# Nanobody design against a DUF982 domain-containing protein

The target was a DUF982 domain-containing protein from the Rhizobium/Agrobacterium group.

Target sequence: MATGDWEKPVIIALPGFAHREVAGPFEALALLNEGWPTMAGAPFIKAKVACRAALEDRITPEQARRDFERAAREASRFQR

Starting nanobody (VHH), numbered sequentially along the chain: EVQLQESGGGLVQAGGSLRLSCAASGSTLPSNSVGWYRQAPGKQREVVAVIMSGGETFYVDSVKGRFTISRDNAKNTVYLQMNSLKPEDTAVYYCNVYNRGRKNGREWGKGTLVTVSS

Computed backbone of the complex, before any changes:
């Protein structure tokens, strides 16, 4: 586990993505920027902002984790 | 599948500079986010610098102002320019590329050793 990673990874299984464990804000932000299924919702925007902030040590990694989880739950309901 | 090759490490005196390279095959780095990490003996691996697919960069505070991450799209290579090196920067440096097709987003290479002597 790298410094700044989440103690417990977030598991995602989204359309168009391989099923995977997301270990921290860097990987989360990369996924959010790589054709995330829903790019207009508040959870998506909050997750991007939070993951950036966590990478810059402006918020805790765990705060970014919660925001990413919300974005992932919203995305899992999206059917394009 | 992407394969990563780190290079550019070596022995350098404090205050010196090195440029690390992360070259990829099997995938294009311009369409991927890339991170540089390091691991000092007996310590956890830590993120050092990140460049996102859109070009946005991030640095940990301990290297801010001294290290610069950049991308050369034509060469499919990401660089870490390390200036004003300190003994605390001594570590094995790794790059990692994020690829949406990967089941686990982290696959580590052998790394490149940077030793900074005082």
């Amino acid at each position: 586990m790298a410094t700044g990673d989440w103690e417990k990874p977030v598991i995602i299984a989204l359309p168009g993505f391989a099923h995977r464990e997301v270990a921290g804000p860097f990987e989360a932000l990369a996924l959010l920027n790589e054709g995330w299924p829903t790019m207009a919702g508040a959870p998506f925007i909050k997750a991007k902002v939070a993951c950036r902030a966590a990478l810059e040590d402006r918020i805790t990694p765990e705060q970014a984790r919660r925001d990413f989880e919300r974005a992932a739950r919203e995305a899992s309901r999206f059917q394009r | 599948e992407v394969q990563l090759q780190e290079s550019g490490g070596g022995l350098v005196q404090a205050g010196g500079s090195l440029r690390l390279s992360c070259a990829a095959s099997g995938s294009t780095l311009p369409s991927n986010s890339v991170g540089w990490y390091r691991q000092a003996p007996g310590k956890q691996r830590e993120v050092v610098a990140v460049i996102m697919s859109g070009g946005e960069t991030f640095y940990v505070d301990s290297v801010k102002g001294r290290f610069t991450i950049s991308r050369d799209n034509a060469k499919n290579t990401v660089y870490l320019q390390m200036n004003s090196l300190k003994p605390e920067d001594t570590a094995v440096y790794y790059c990692n590329v994020y690829n949406r097709g990967r089941k686990n987003g982290r696959e580590w290479g052998k790394g490149t050793l940077v030793t900074v002597s005082s």

All structures and outcomes here came from computer prediction, and none was measured in an experiment.

## Trial 1: N96Y

N96Y, in the binder's CDR3, was predicted to improve binding over the starting design. The asparagine had only grazed F26, on a target helix. The tyrosine lay against that ring and formed a hydrogen bond with the neighboring target residue, E27. A larger aromatic side chain probably covered F26 better than a short amide could.

Nearby, binder Y98 left target R20 and took up contact with F26, binder Y37 lost F26, and binder S53 gained a hydrogen bond to target E34. The Y96 design became the parent, the design on which further replacements were made.

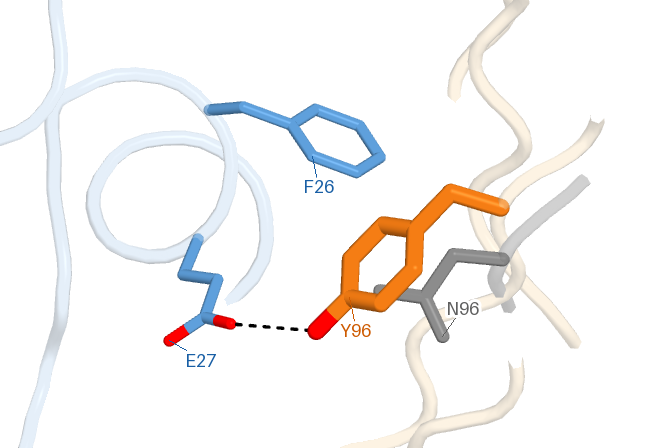
N96Y beside target F26 and E27, with the old side chain in gray, the new one in orange and target residues in blue. These views use one predicted model apiece and draw its polar contacts as dashes; only those that persist from model to model count as bonds in the text.

## Trial 2: V34K and Y59R

Together, V34K in CDR1 and Y59R in CDR2 were predicted to impair binding. Both positions were marginal to the interface. Binder residue 34 just brushed target F26 before and after, and R59 stayed at the fringe of target E56 and L55 without forming a salt bridge. The new positive charges therefore found no partners, while binder Y98 lost its contact with F26. The cost could not be assigned to either replacement, and the parent was kept.

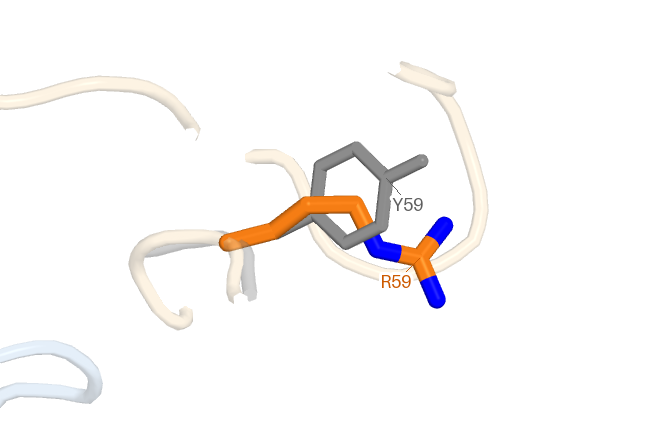
Close-up of Y59R, with no target residue near enough to be drawn.

## Trial 3: R106A

The CDR3 replacement R106A was predicted to impair binding severely. In the parent, the arginine formed a salt bridge with target E27, donated a hydrogen bond to the backbone of target E21 and rested against target H19. With alanine, the binder could no longer be placed on the target with confidence. A long, positively charged side chain seemed to be needed here as an anchor. R106 was retained.

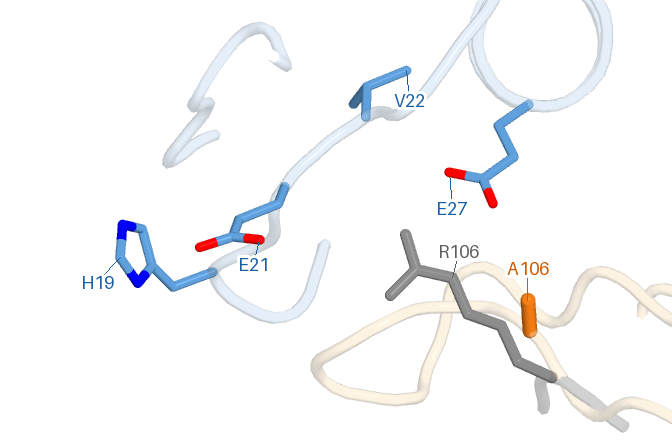
R106A with target H19, E21, V22 and E27.

## Trial 4: S33A and R100P

Predicted binding improved when S33A in CDR1 was combined with R100P in CDR3. Binder A33 kept the serine's contact with target F26 but gave up its hydrogen bond to target E34. Binder R100 had lain along target F17, L31 and E34, with hydrogen bonds to the backbones of A18 and E34. The proline instead sat against target A30, L31 and E34, and its backbone formed a hydrogen bond with target R20. Binder R102 and R106 lost their contacts with target H19.

A compact nonpolar ring may have suited the surface around A30 and L31, and proline may also have stiffened the loop. Neither replacement was tested alone, so the gain belonged to the pair. Both were carried forward.

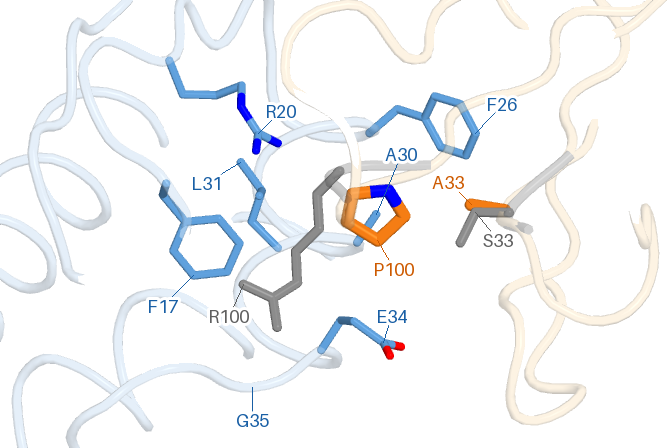
R100P and S33A among target F17, R20, F26, A30, L31, E34 and G35.

## Trial 5: K103P

K103P, further along CDR3, was also predicted to improve binding. The lysine had been only loosely in touch with target A18 and R20, and the proline only with R20, so the contacts did not explain the gain. Proline may have steadied the loop, or removing a positive charge near target R20 may have helped. P103 joined the parent.

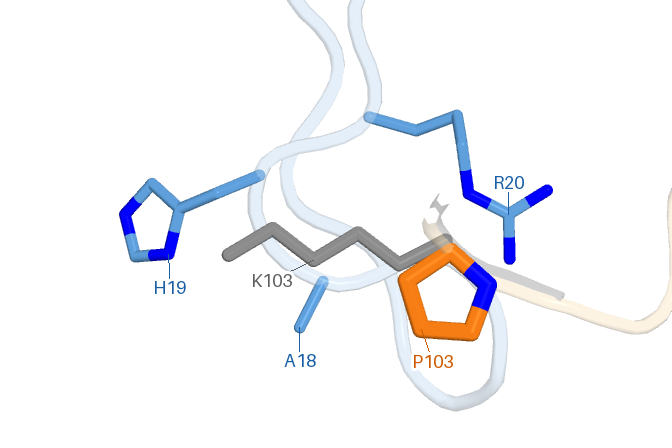
K103P near target A18, H19 and R20.

## Trial 6: N99F and R102G

The CDR3 pair N99F and R102G was predicted to impair binding. Binder residue 99 went from glancing contact with target R20 to a backbone hydrogen bond with it, and residue 102 kept its own backbone bond to R20. Elsewhere, binder Y98 lost target F26 and gained L31, while binder D61 lost a hydrogen bond to target D57. Glycine could have loosened the loop, but this trial did not separate the replacements. Neither was kept.

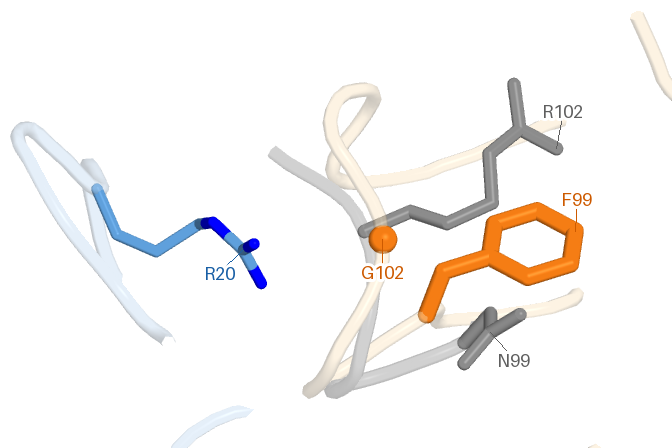
R102G and N99F with target R20.

## Trial 7: Y98P

A large impairment of binding was predicted for Y98P in CDR3. The tyrosine had spanned F26, E27 and A30 on the target helix. Proline still met F26 and E27, and gained a backbone hydrogen bond to target R20, but it did not reach A30. Binder P100 also lost its contact with target E34. The small ring probably covered too little of the helix, and its rigid backbone may have distorted the loop. The parent stayed as it was.

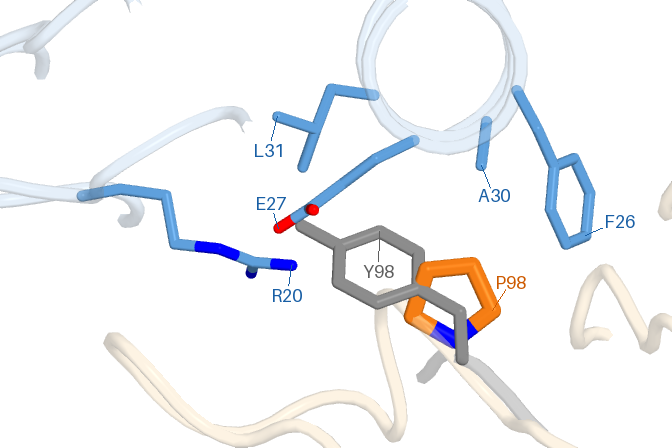
Y98P with target R20, F26, E27, A30 and L31.

## Trial 8: A33V

A33V in CDR1 was predicted to impair binding sharply. Valine kept the contact with target F26 and added one with A30. However, binder M52 lost F26 and picked up target N33, binder F58 lost target L55, and binder D61 lost its hydrogen bond to target D57. The branched side chain probably crowded a space suited to a small residue, displacing its neighbors. A33 remained.

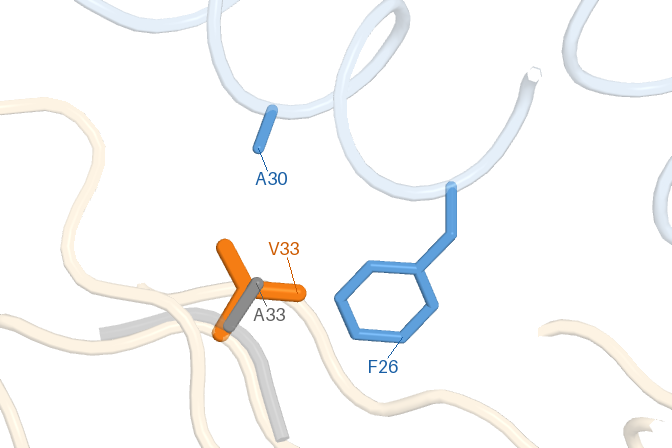
A33V against target F26 and A30.

## Trial 9: Y98S

With Y98S, the prediction was again for greatly impaired binding. The serine only skimmed target R20, E27 and A30 and had no contact with F26. Binder M52 also came away from target A30. As with proline, the likely problem was the loss of a broad ring lying across the helix. Y98 was kept.

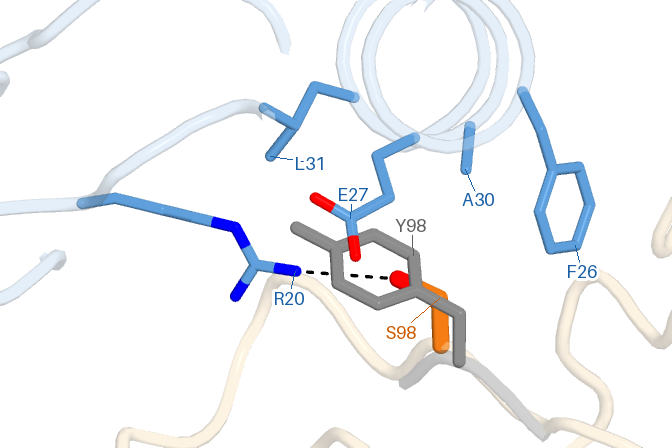
Y98S with target R20, F26, E27, A30 and L31.

## Trial 10: Y96N

Y96N, which restored the starting residue, was predicted to impair binding heavily. The close contact with target F26 dwindled to a graze, and the hydrogen bond to target E27 disappeared. Binder R106 gained a salt bridge with target D5, but that did not compensate. The result agreed with trial 1 and showed that position 96 still mattered after the intervening changes. The parent kept Y96.

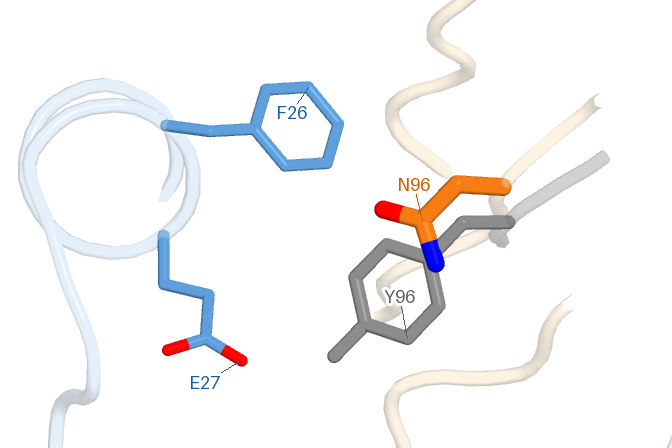
Y96N beside target F26 and E27.

## Trial 11: S53H and Y96F

Combining S53H in CDR2 with Y96F in CDR3 was predicted to impair binding. Binder S53 had formed a hydrogen bond with target E34, which the histidine hardly reached. F96 still lay against target F26 but had no hydroxyl to offer target E27. Binder contacts with target L55 and D57 were lost too. Since each replacement removed a hydrogen bond, this trial alone could not show which mattered. The pair was discarded.

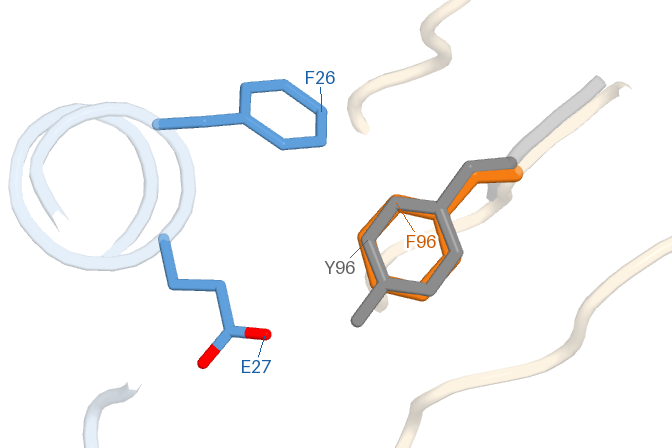
Y96F beside target F26 and E27.

## Trial 12: F58I

F58I in CDR2 was predicted to improve binding. The phenylalanine had contacted target L29, R52, L55 and E56. Isoleucine gave up L29 but held the rest. Around it, binder framework residue V47 came into contact with target L55, and binder D61 exchanged its hydrogen bond to target D57 for a backbone-to-backbone bond with target E56. The smaller hydrophobic side chain may have let the framework settle closer to this helix. I58 was carried forward.

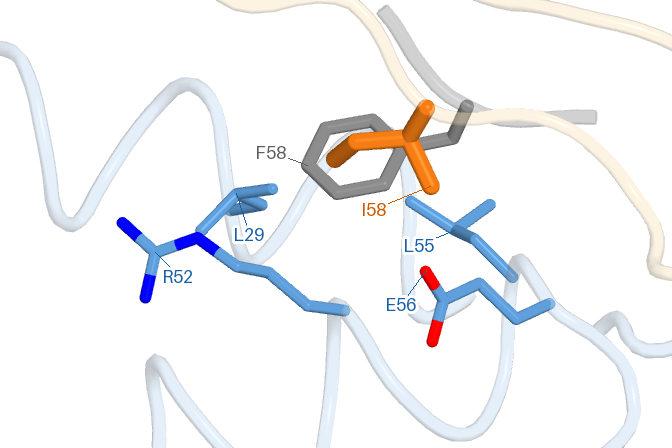
F58I with target L29, R52, L55 and E56.

## Trial 13: Y98W

Y98W was predicted to impair binding, though less than proline or serine had on the previous parent. Tryptophan contacted target E27, A30 and L31 and formed a hydrogen bond with E27. It lost target F26, however, and binder P100 lost target A30. An aromatic ring seemed to preserve part of the fit, but of the residues tried, only tyrosine bridged F26 and A30. The parent was unchanged.

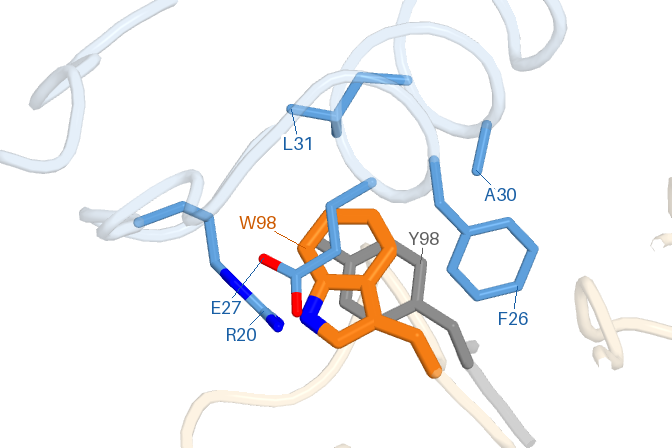
Y98W with target R20, F26, E27, A30 and L31.

## Trial 14: N99F

On its own, N99F left predicted binding about the same. Both the old and new side chains were peripheral, making only faint contact with target R20. This pointed to R102G as the likelier source of the loss in trial 6, although the parent had changed since then. N99F was not adopted.

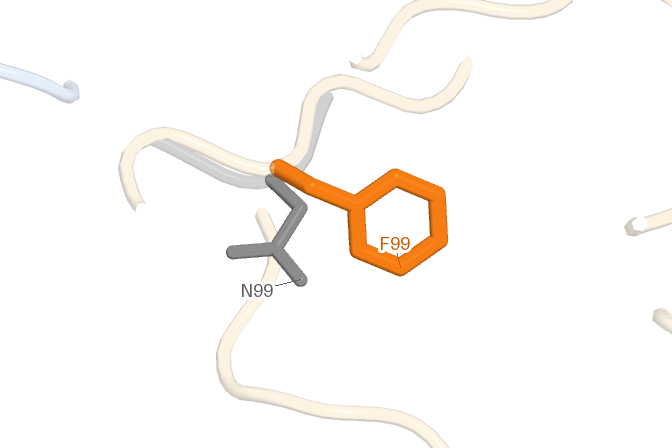
Close-up of N99F, with no target residue within drawing distance.

## Trial 15: R106E

The charge reversal R106E was predicted to impair binding drastically. The salt bridge to target E27 and the hydrogen bond to the backbone of target E21 were lost. The binder took a different pose, in which E106 paired with target K46. In the original pose, glutamate would probably have been repelled by E27. Together with R106A, this suggested that the arginine helped set the binder's orientation, and it stayed in the parent.

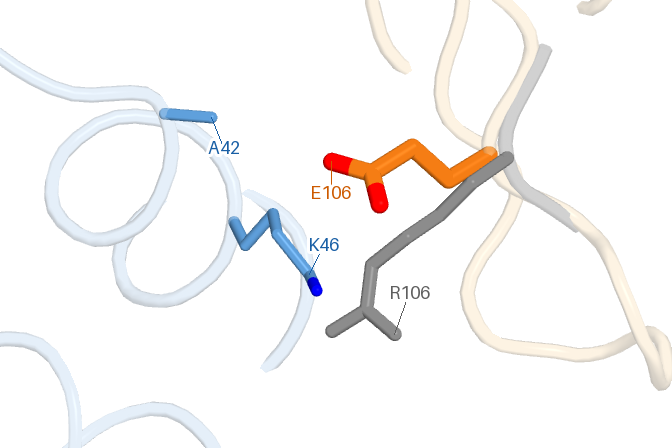
R106E with target A42 and K46, with the old binder laid onto the new pose.

## Trial 16: Y96F

Y96F alone made no appreciable difference to predicted binding. The ring stayed against target F26, while the hydrogen bond to target E27 was lost. The benefit at position 96 therefore seemed to come from the aromatic ring, with the hydroxyl dispensable. This also made S53H the likelier cause of the loss in trial 11, though that trial had used an earlier parent. Y96 was retained.

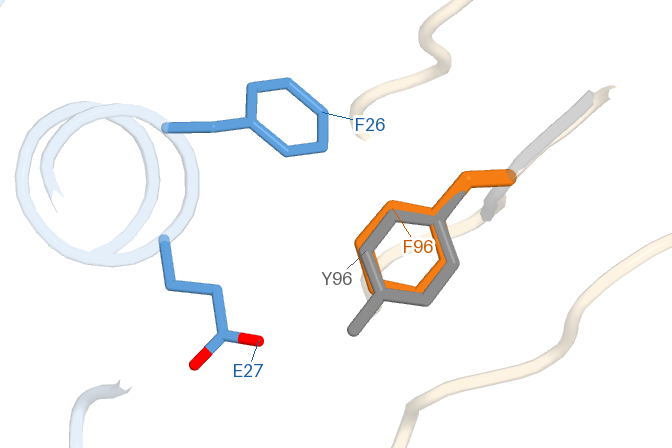
Y96F next to target F26 and E27.

## The final design

The best design came from trial 12 and carried S33A, F58I, N96Y, R100P and K103P. It was predicted to bind far better than the starting nanobody, and its interface was modelled with confidence.

Final sequence: EVQLQESGGGLVQAGGSLRLSCAASGSTLPSNAVGWYRQAPGKQREVVAVIMSGGETIYVDSVKGRFTISRDNAKNTVYLQMNSLKPEDTAVYYCYVYNPGRPNGREWGKGTLVTVSS

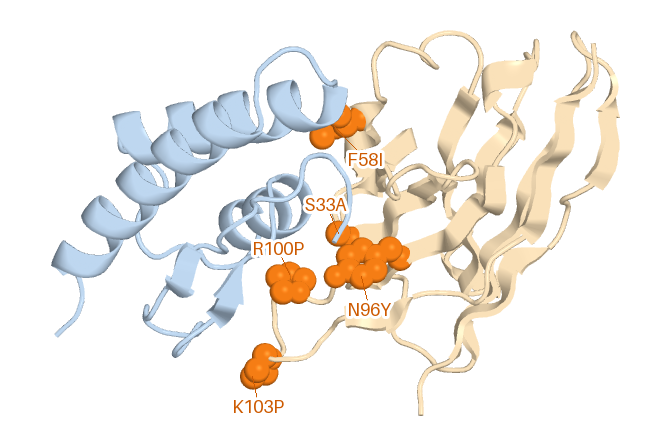
The whole final complex, with the target in pale blue, the binder in pale orange and the side chains that differ from the start as orange spheres.

## What this target wants from a binder

The predictions favored close nonpolar cover of the target helix around F26 and A30, supplied by binder A33, V50, M52, Y96 and Y98. Position 96 needed an aromatic ring, with tyrosine and phenylalanine about equal. Position 98 was stricter and preferred tyrosine, while position 33 needed a small side chain. Beside this patch, the predictions favored arginine at binder position 106, paired with target E27 and the backbone of target E21.

At the target's R52, L55 and E56 helix, isoleucine at binder position 58 did better than phenylalanine, alongside a salt bridge from binder E56 to target R52. In CDR3, proline was favored at 103, and at 100 in combination with A33, with the loop's backbone bonded to target R20.

The clearest things to avoid were removing or reversing the charge at binder position 106, losing the aromatic ring at 96 or 98, and adding branched bulk at 33. Tryptophan at 98 cost less, and the evidence against histidine at 53 and glycine at 102 was indirect.